# A nanobody against the helical face of a GNAT acetyltransferase

An arginine near the start of a helix marked this site, with hydrogen bonds and a salt bridge converging on it from the nanobody's binding loops. The target was a GNAT family N-acetyltransferase from Bacteroidales, possibly a single domain of it. All structures and effects on binding described here were computed, and none has been tested experimentally.

Target sequence: MTERSKIIRFSACDIERLLFRMSSQFTPPLSQQVDIQGYASKLSEHAEFLIMDAEQVDSLVAFYTNHKEHKAYIPLVWVDGAKRRRGIGVRMLTELHRHIKSEGIETVGLEVHKNNSSAYSLYSRLGYRVVEDRNNKWLMCFDL

Starting nanobody (VHH): EVQLVESGGGLVQAGGSLRLSCVASGIDIDDLVMAWYRQPPGNERDWVATIYEDFIQYADSVKGRFTVSRDNAKNTLYLQMNSLEPEDTATYYCWDADDDIWGQGTLVTVSS

This is the structural model for those sequences.
Amino acid sequence: MTERSKIIRFSACDIERLLFRMSSQFTPPLSQQVDIQGYASKLSEHAEFLIMDAEQVDSLVAFYTNHKEHKAYIPLVWVDGAKRRRGIGVRMLTELHRHIKSEGIETVGLEVHKNNSSAYSLYSRLGYRVVEDRNNKWLMCFDL
Amino acid sequence: EVQLVESGGGLVQAGGSLRLSCVASGIDIDDLVMAWYRQPPGNERDWVATIYEDFIQYADSVKGRFTVSRDNAKNTLYLQMNSLEPEDTATYYCWDADDDIWGQGTLVTVSS
């Protein structure tokens, strides 16, 4: 029996701790891309999180939904390098897609840095397509 | 050892139909994320469809023509392909996304 993911919200404090923990695992590091405290506050207001293990959060997808426009956006996908294994990113995103589709969402978008070929490969394998060249990033979308 | 074996490919006239099978061994497929891909001659692999439990997604190019199904008792994933066109010519692969395991592929040739 495969354990199910959970959809939760986090406090700004909890998000800040997670972001500091994951920062150096991003390309470029999150601390070079955003003000972490401000970003944690922003995520805490509206983002939901899909997680695989509530007791030890070592992977997550943060997402926003716009029910009026039937669109979702993924600002953050993280799998802790120490816990990285094949399939966990695919599993998380597929479970997210099922969830948001059940809520009437029709498209989901994300940005990926052009230097992050492993993340790009993950999204491409799941049927995401590049819809915009944003200088150092791709905007990718998937129709649910 | 986990293995995926595709079968059912062949030569078919445009407008025709084929059903591909992907038999898994060494793992139960009933709660896996699985997918079909195709590789046209001289091109990269293209995503065709993904299945996870009763949740199925299709590439736009195959929606309404292709249907994915699964028989958990036979541990087999199916791809029913209808209204085939020459651009559907490709080697078709099944993929166990959870384990990152591919089958060997089965060739589908659609003649005009």
């Amino acid at each position: 029996m495969t354990e199910r993911s959970k959809i939760i919200r986090f406090s700004a404090c909890d998000i800040e701790r997670l972001l500091f923990r994951m920062s150096s695992q991003f390309t470029p590091p999150l601390s070079q891309q955003v003000d972490i405290q401000g970003y944690a506050s922003k995520l805490s207001e509206h983002a939901e999180f899909l997680i695989m293990d509530a007791e030890q959060v070592d992977s997550l997808v943060a997402f926003y939904t716009n029910h009026k426009e039937h669109k979702a956006y993924i600002p953050l996908v993280w799998v802790d390098g120490a816990k990285r294994r094949r399939g966990i990113g695919v599993r998380m995103l597929t479970e997210l897609h099922r969830h948001i589709k059940s809520e009437g969402i029709e498209t989901v978008g994300l940005e990926v840095h052009k230097n992050n070929s492993s993340a790009y490969s993950l999204y491409s394998r799941l049927g995401y397509r590049v819809v915009e060249d944003r200088n150092n990033k791709w905007l990718m979308c998937f129709d649910l | 050892e986990v293995q995926l074996v595709e079968s059912g490919g062949g030569l078919v006239q445009a407008g025709g139909s084929l059903r591909l099978s992907c038999v898994a061994s060494g793992i139960d497929i009933d709660d896996l994320v699985m997918a079909w891909y195709r590789q046209p001659p001289g091109n990269e692999r293209d995503w065709v469809a993904t299945i996870y439990e009763d949740f199925i997604q299709y590439a736009d190019s195959v929606k309404g023509r292709f249907t994915v199904s699964r028989d958990n008792a036979k541990n087999t994933l199916y791809l029913q392909m209808n209204s085939l066109e020459p651009e559907d010519t490709a080697t078709y692969y099944c993929w166990d996304a959870d384990d990152d395991i591919w089958g060997q592929g089965t060739l589908v040739t659609v003649s005009s």

Numbering is sequential along each chain and follows no antibody scheme. The arginine was the target's Arg91, on a helix that also presented Val90, Thr94, Glu95, His97, Arg98 and Lys101. To the sides lay the target's Arg86–Gly87 loop, Arg125 on another helix, and a strand bearing Phe142. Each candidate added mutations to the working design, the best nanobody so far, and was compared with it.

## CDR1 and CDR2 along the helix

The first candidate combined V33D and Y52D. Val33 in CDR1 had rested on the target's Val90 and Thr94, while Tyr52 in CDR2 had lain across the target's Arg91, Thr94, Glu95 and Arg98, hydrogen bonding to Arg91 and Glu95. Predicted affinity was far lower, and no reliable pose emerged. Carboxylates are costly to bury, which may explain the loss, though either mutation could have been responsible.

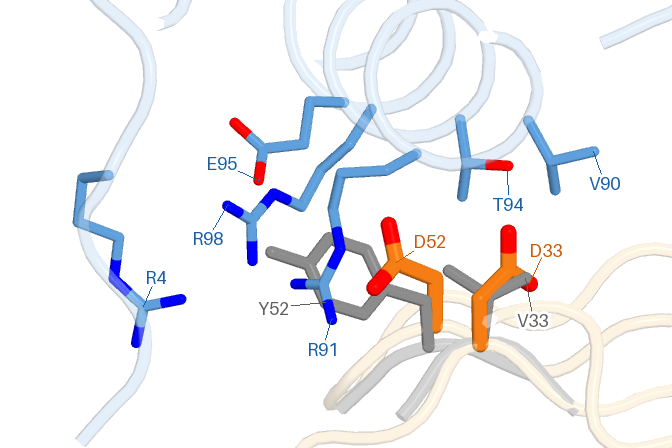
Y52D and V33D, laid onto the earlier pose near target Val90, Arg91, Thr94, Glu95 and Arg98, with old side chains gray, new ones orange and target residues blue. Throughout, dashed lines are the polar contacts of just the one model drawn; a bond that most other predictions lack is treated as absent in the text.

Y52V came with D98G, replacing the same tyrosine and a CDR3 aspartate that had formed a salt bridge with the target's Arg91. This candidate underperformed badly in silico and could not be placed with confidence. Neither valine nor glycine has a polar side chain to offer that arginine, so the pair plausibly removed support from both sides of it.

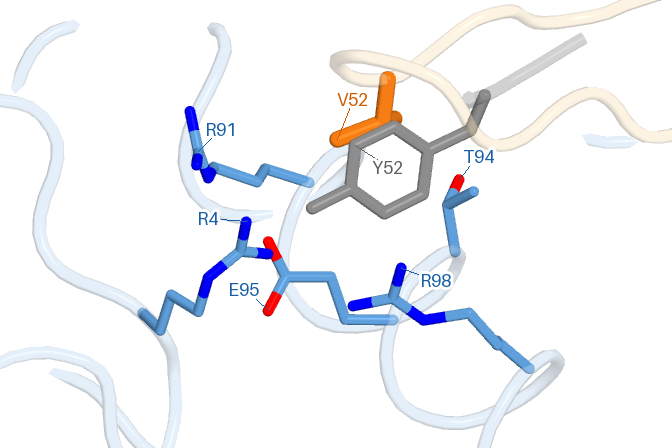
Y52V beside target Arg91, Thr94, Glu95 and Arg98.

E53D shortened a CDR2 glutamate that had paired with the target's Arg98. Predicted affinity was essentially unchanged, and the starting nanobody remained the working design. Asp53 made the same salt bridge, suggesting that the flexible arginine could meet an acid of either length.

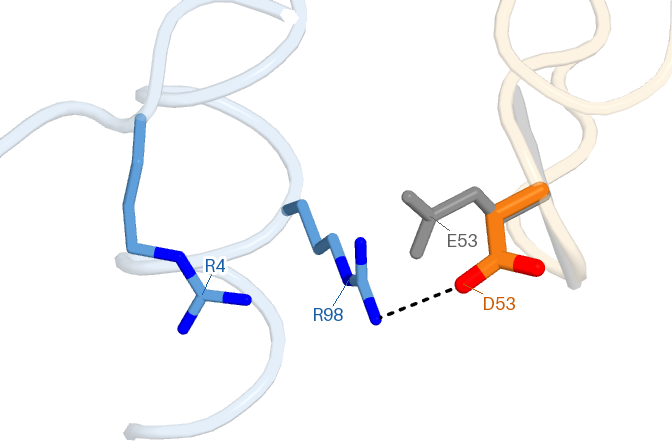
E53D with target Arg4 and Arg98.

Y52H, made alone, exchanged the tyrosine spanning the helix for a smaller aromatic residue. The candidate performed about the same in silico and was not adopted. His52 hydrogen bonded to the target's Arg91 and Arg98, though the tyrosine's packing was gone. The binder's Gln57 gained a hydrogen bond and packing with target His97, while its Val33 lost touch with target Thr94. These gains and losses may have balanced.

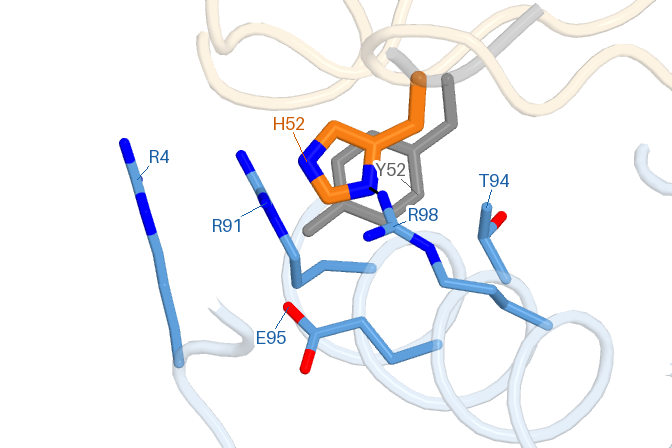
Y52H among target Arg91, Thr94, Glu95 and Arg98.

D30K and Q57L changed a CDR1 residue with no lasting target contact and a CDR2 glutamine that had leaned on the target's Phe142. Together they left predicted binding much as it was, and the working design stood. Lys30 also stayed clear of the target, whereas Leu57 reached target Lys101, Phe142 and Leu144. Leucine seemed suited to that largely nonpolar patch, but the added contact brought the pair no net gain.

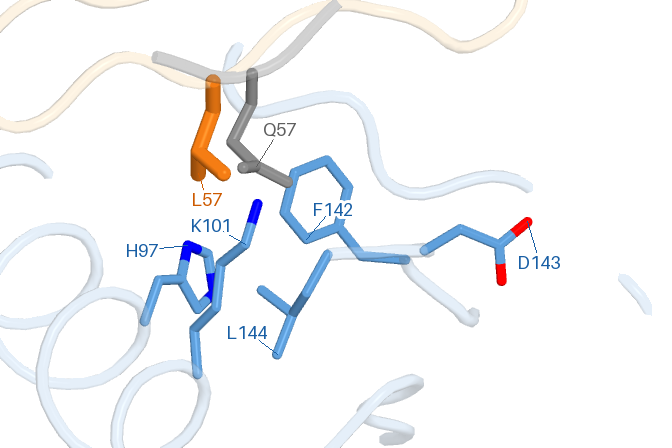
Q57L near target His97, Lys101, Phe142, Asp143 and Leu144.

F55Y added a hydroxyl to the CDR2 ring that had nestled among the target's Thr94, His97, Arg98 and Lys101. No appreciable change in affinity was predicted, so phenylalanine stayed. Tyr55 touched the same residues, which suggested that the ring supplied the contact and the hydroxyl added little.

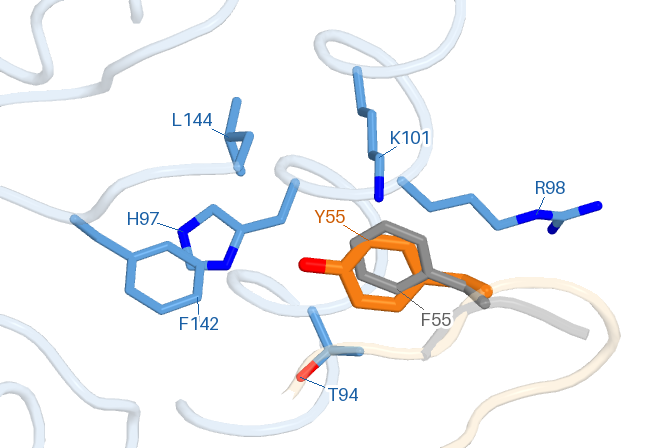
F55Y with target Thr94, His97, Arg98, Lys101, Phe142 and Leu144.

V33N put an amide in place of the valine covering the target's Val90 and Thr94. This single mutation was predicted to weaken binding severely, leaving no dependable model of the complex. Those target side chains present methyl groups, a poor environment for an amide that needs hydrogen bond partners. A similar mismatch could have affected the earlier aspartate at this position.

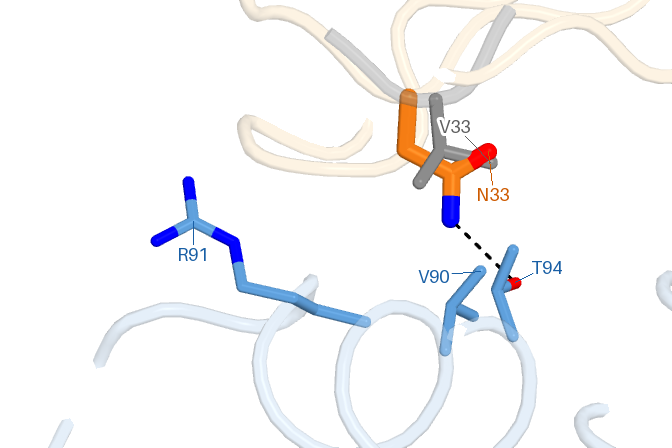
V33N facing target Val90, Arg91 and Thr94.

## CDR3 and its neighbors at the interface

F55D was paired with D99E. The binder's Phe55 had packed against the helix from Thr94 to Lys101, while Asp99 in CDR3 had only grazed the target's Arg86. Predicted affinity fell sharply, and the pose became uncertain. Although target Arg98 and Lys101 are basic, their long carbon chains may favor a ring over a short acid. A contribution from D99E could not be excluded.

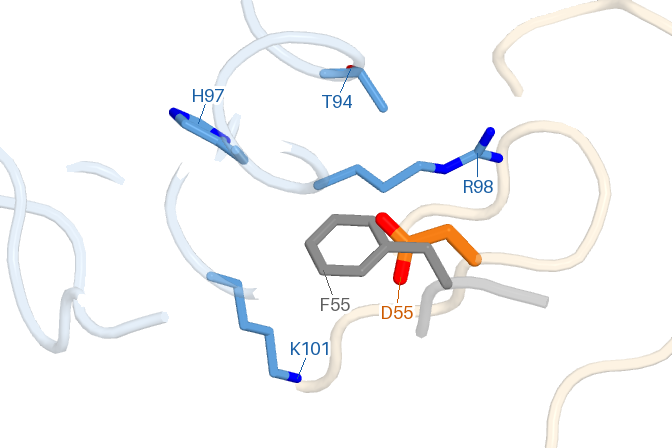
F55D beside target Thr94, His97, Arg98 and Lys101.

A97V and D100E each enlarged a CDR3 residue. Ala97 had touched the target's Val90, and Asp100 had rested against target Arg86 while forming a salt bridge with Arg125. The pair was predicted to weaken binding greatly, and no trustworthy pose was found. A branched valine may have crowded a tight space, or the longer acid may have fitted poorly between the arginines.

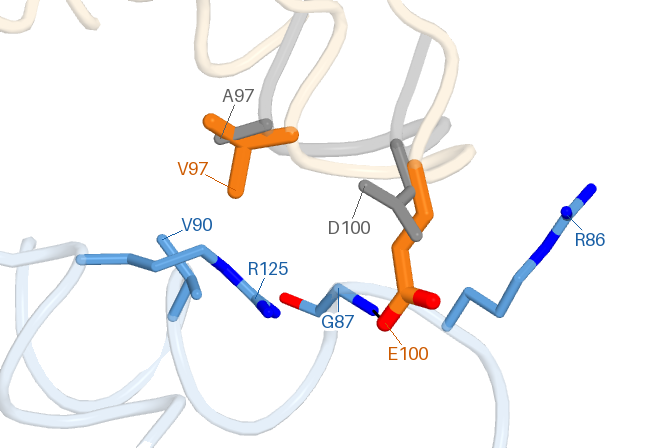
D100E and A97V near target Arg86, Gly87, Val90 and Arg125.

F55S and D99W again altered the ring on the helix and the aspartate skimming the target's Arg86. In silico, the candidate underperformed by a wide margin, with no settled binding mode. Loss of the ring was shared with the F55D candidate and was the simpler explanation, although a bulky tryptophan might also have disturbed CDR3.

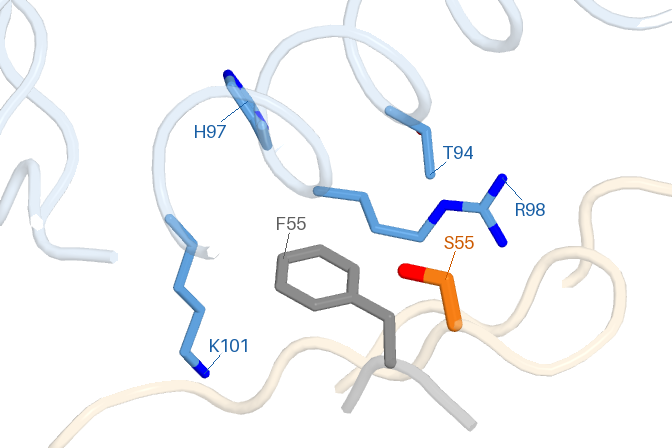
F55S with target Thr94, His97, Arg98 and Lys101.

D98S removed the CDR3 carboxylate that had paired with the target's Arg91. Predicted affinity was lower. Ser98 made a backbone-to-backbone hydrogen bond with target Gly87, but the binder's Asp31 and Tyr52 lost their hydrogen bonds to Arg91, and its Ala97 came away from target Val90. This wider loosening may have mattered more than the missing charge itself.

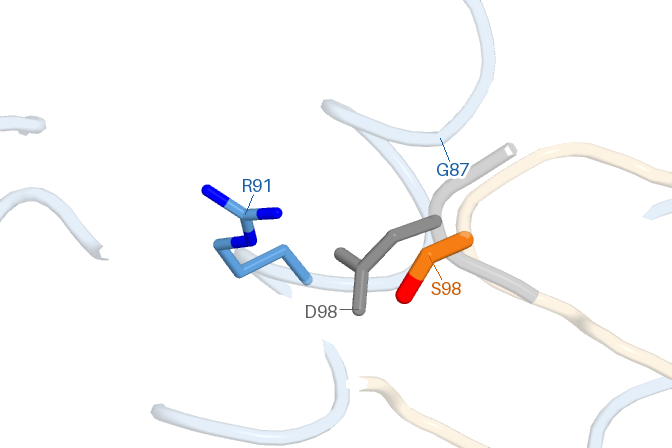
D98S near target Gly87 and Arg91.

D98E lengthened the same partner of target Arg91. The modeled affinity hardly moved, and the mutation was not kept. Glu98 preserved the salt bridge, lay against the arginine and made the backbone hydrogen bond to target Gly87. Since serine had made that bond too, it seemed to offer little by itself.

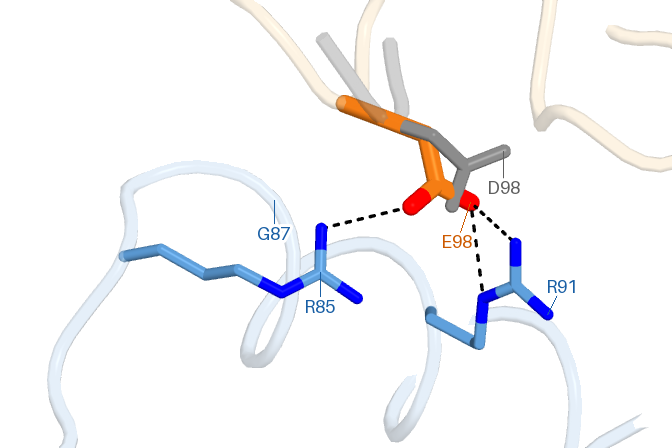
D98E with target Arg85, Gly87 and Arg91.

L32W and Y52G replaced a CDR1 leucine that had just brushed the target's Arg91 and the tyrosine lying across the helix. Binding was predicted to be much weaker, and the nanobody had no convincing placement. Glycine offers neither packing nor side-chain hydrogen bonds, a likely cost here, but the effect of the added tryptophan could not be separated.

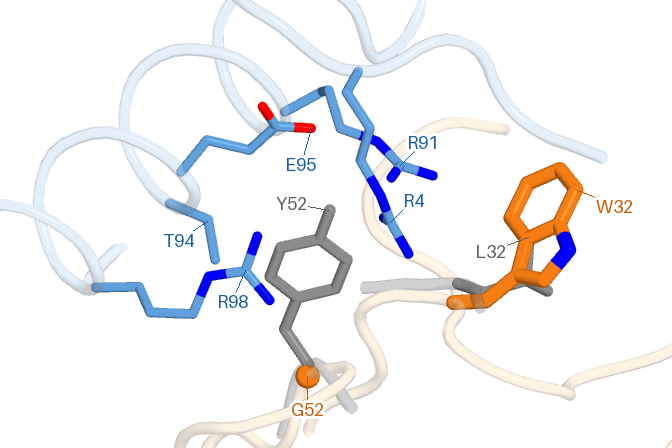
Y52G and L32W, laid onto the earlier pose near target Arg91, Thr94, Glu95 and Arg98.

L32H and W95F changed that same leucine and a CDR3 tryptophan that had lain against the target's Arg125. The candidate was roughly level with the working design in silico and did not replace it. His32 still only brushed target Arg91, and Phe95 now met target Gly87. The binder's Asp98 gained packing with Arg91, but its Asp31 lost the backbone hydrogen bond to Arg91, its Tyr52 left target Thr94, and its Asp100 lost the Arg125 salt bridge. Those contacts were apparently not all essential.

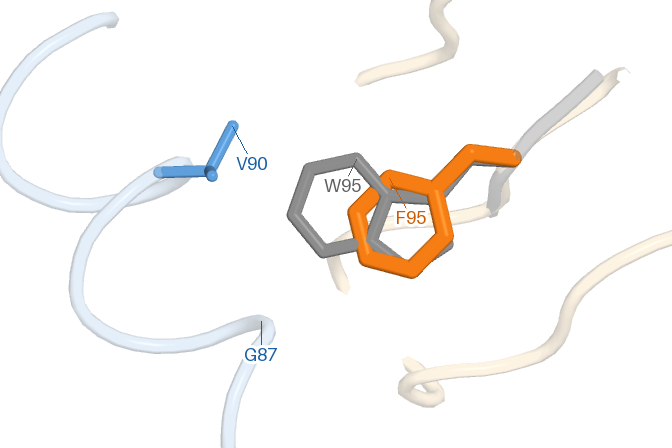
W95F near target Gly87 and Val90, with the old binder laid onto the new pose.

A97S added a hydroxyl to the small CDR3 residue touching the target's Val90. It was predicted to strengthen binding, and this candidate became the working design. Ser97 kept the Val90 contact, while the binder's Tyr52 lost its hydrogen bond to target Arg91. The contacts did not explain the gain, though serine was evidently small enough to fit.

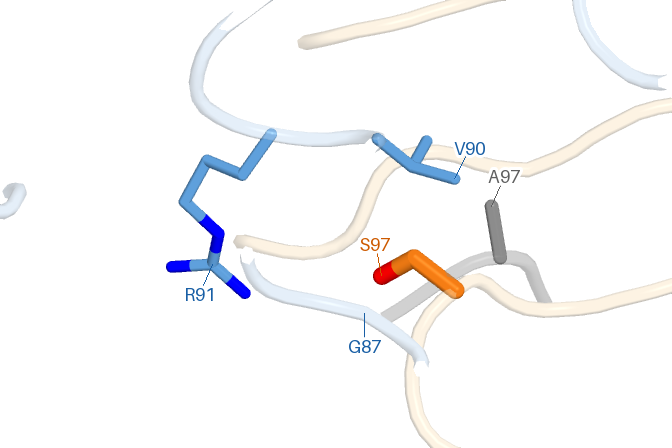
A97S beside target Gly87, Val90 and Arg91.

## CDR2 from the helix to the strand

Y52E and F55L were made on the Ser97 background. There, Tyr52 had contacted the target's Thr94, Glu95 and Arg98, hydrogen bonding to Glu95, and Phe55 had kept its place farther along the helix. The result was a far lower predicted affinity and no credible pose. Both rings were lost at once, and the new glutamate may also have been repelled by target Glu95.

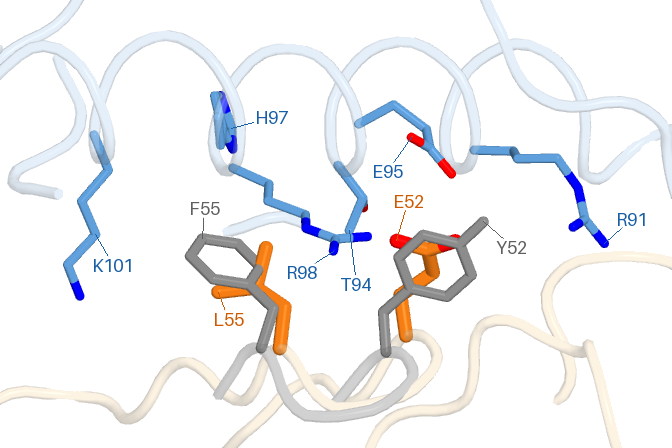
Y52E and F55L along target Arg91, Thr94, Glu95, His97, Arg98 and Lys101.

Q57L returned, this time with D98N. In the working design, the binder's Gln57 had touched target Phe142, and its Asp98 had formed a salt bridge with target Arg85 instead of Arg91. The candidate outperformed that design in silico, and both mutations were carried forward. Leu57 contacted target Phe142 and Leu144, while Asn98 only skimmed target Arg86 and Gly87. A salt bridge from position 98 was therefore dispensable in this setting. Better nonpolar packing may have helped, but Q57L had brought no gain alongside D30K, so neither mutation could take sole credit.

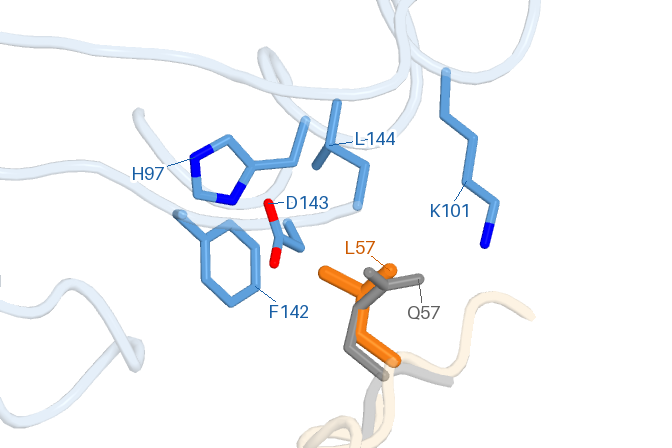
Q57L with target His97, Lys101, Phe142, Asp143 and Leu144.

L32I in CDR1 and I56T in CDR2 changed residues that had made no persistent target contact in the working design. Predicted affinity was higher, and both mutations were kept. Ile32 remained off the target, Thr56 made only glancing contact with target Lys101, and the binder's Glu53 lost a salt bridge it had been making with target Arg4. Direct contacts did not account for the improvement, which might have reflected a change in loop shape.

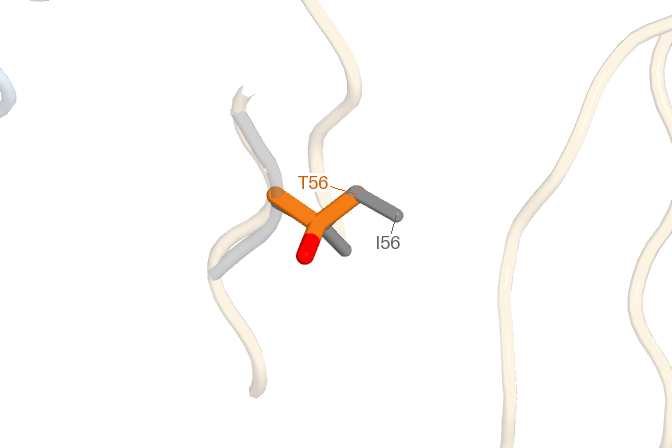
I56T, with no target residue close enough to be drawn.

## The resulting complex

That last candidate was the best overall. It carried L32I, I56T, Q57L, A97S and D98N, and its predicted affinity was far higher than that of the starting nanobody.

Final nanobody: EVQLVESGGGLVQAGGSLRLSCVASGIDIDDIVMAWYRQPPGNERDWVATIYEDFTLYADSVKGRFTVSRDNAKNTLYLQMNSLEPEDTATYYCWDSNDDIWGQGTLVTVSS

Its interface was modeled with confidence. The binder's Tyr52 once more hydrogen bonded to both Arg91 and Glu95 of the target, and its Asp99 made a backbone hydrogen bond to target Arg86. Framework residues contributed as they had at the start: Tyr37 lay against target Arg125 and hydrogen bonded to its backbone, and Trp47 covered target Gly127 and Phe142.

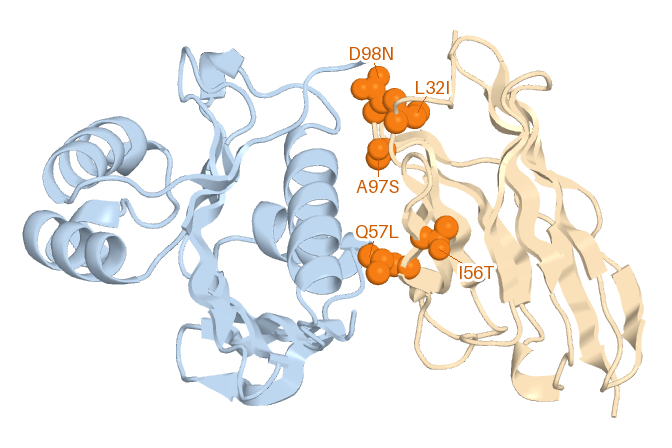
The whole final complex, with the target pale blue, the binder pale orange and side chains that differ from the start as orange spheres.

## What this target wants from a binder

Despite the site's many arginines, the predictions favored nonpolar and aromatic cover along the helix. The clearest case was binder position 33, where valine suited target Val90 and Thr94. Position 52 did best with a hydrogen-bonding ring, tyrosine or histidine, near target Arg91 and Arg98. Position 55 accepted phenylalanine or tyrosine against target Thr94, His97 and Arg98.

Around that core, the predictions favored serine at binder position 97 beside target Val90, and an acid of either length at 53 served for target Arg98. Leu57, against target Phe142 and Leu144, was favored jointly with Asn98, as Ile32 was with Thr56. The binder's Trp95 and Asp100 engaged target Arg125, although one candidate lost both contacts without predicted cost. Framework Asp60 remained close to the like-charged target Asp143, and no mutation probed it.

The predictions argued against a polar residue at binder position 33 and serine at 98. They also disfavored nonaromatic residues at 52 or 55, and Val97 together with Glu100, though all of that evidence came from paired mutations.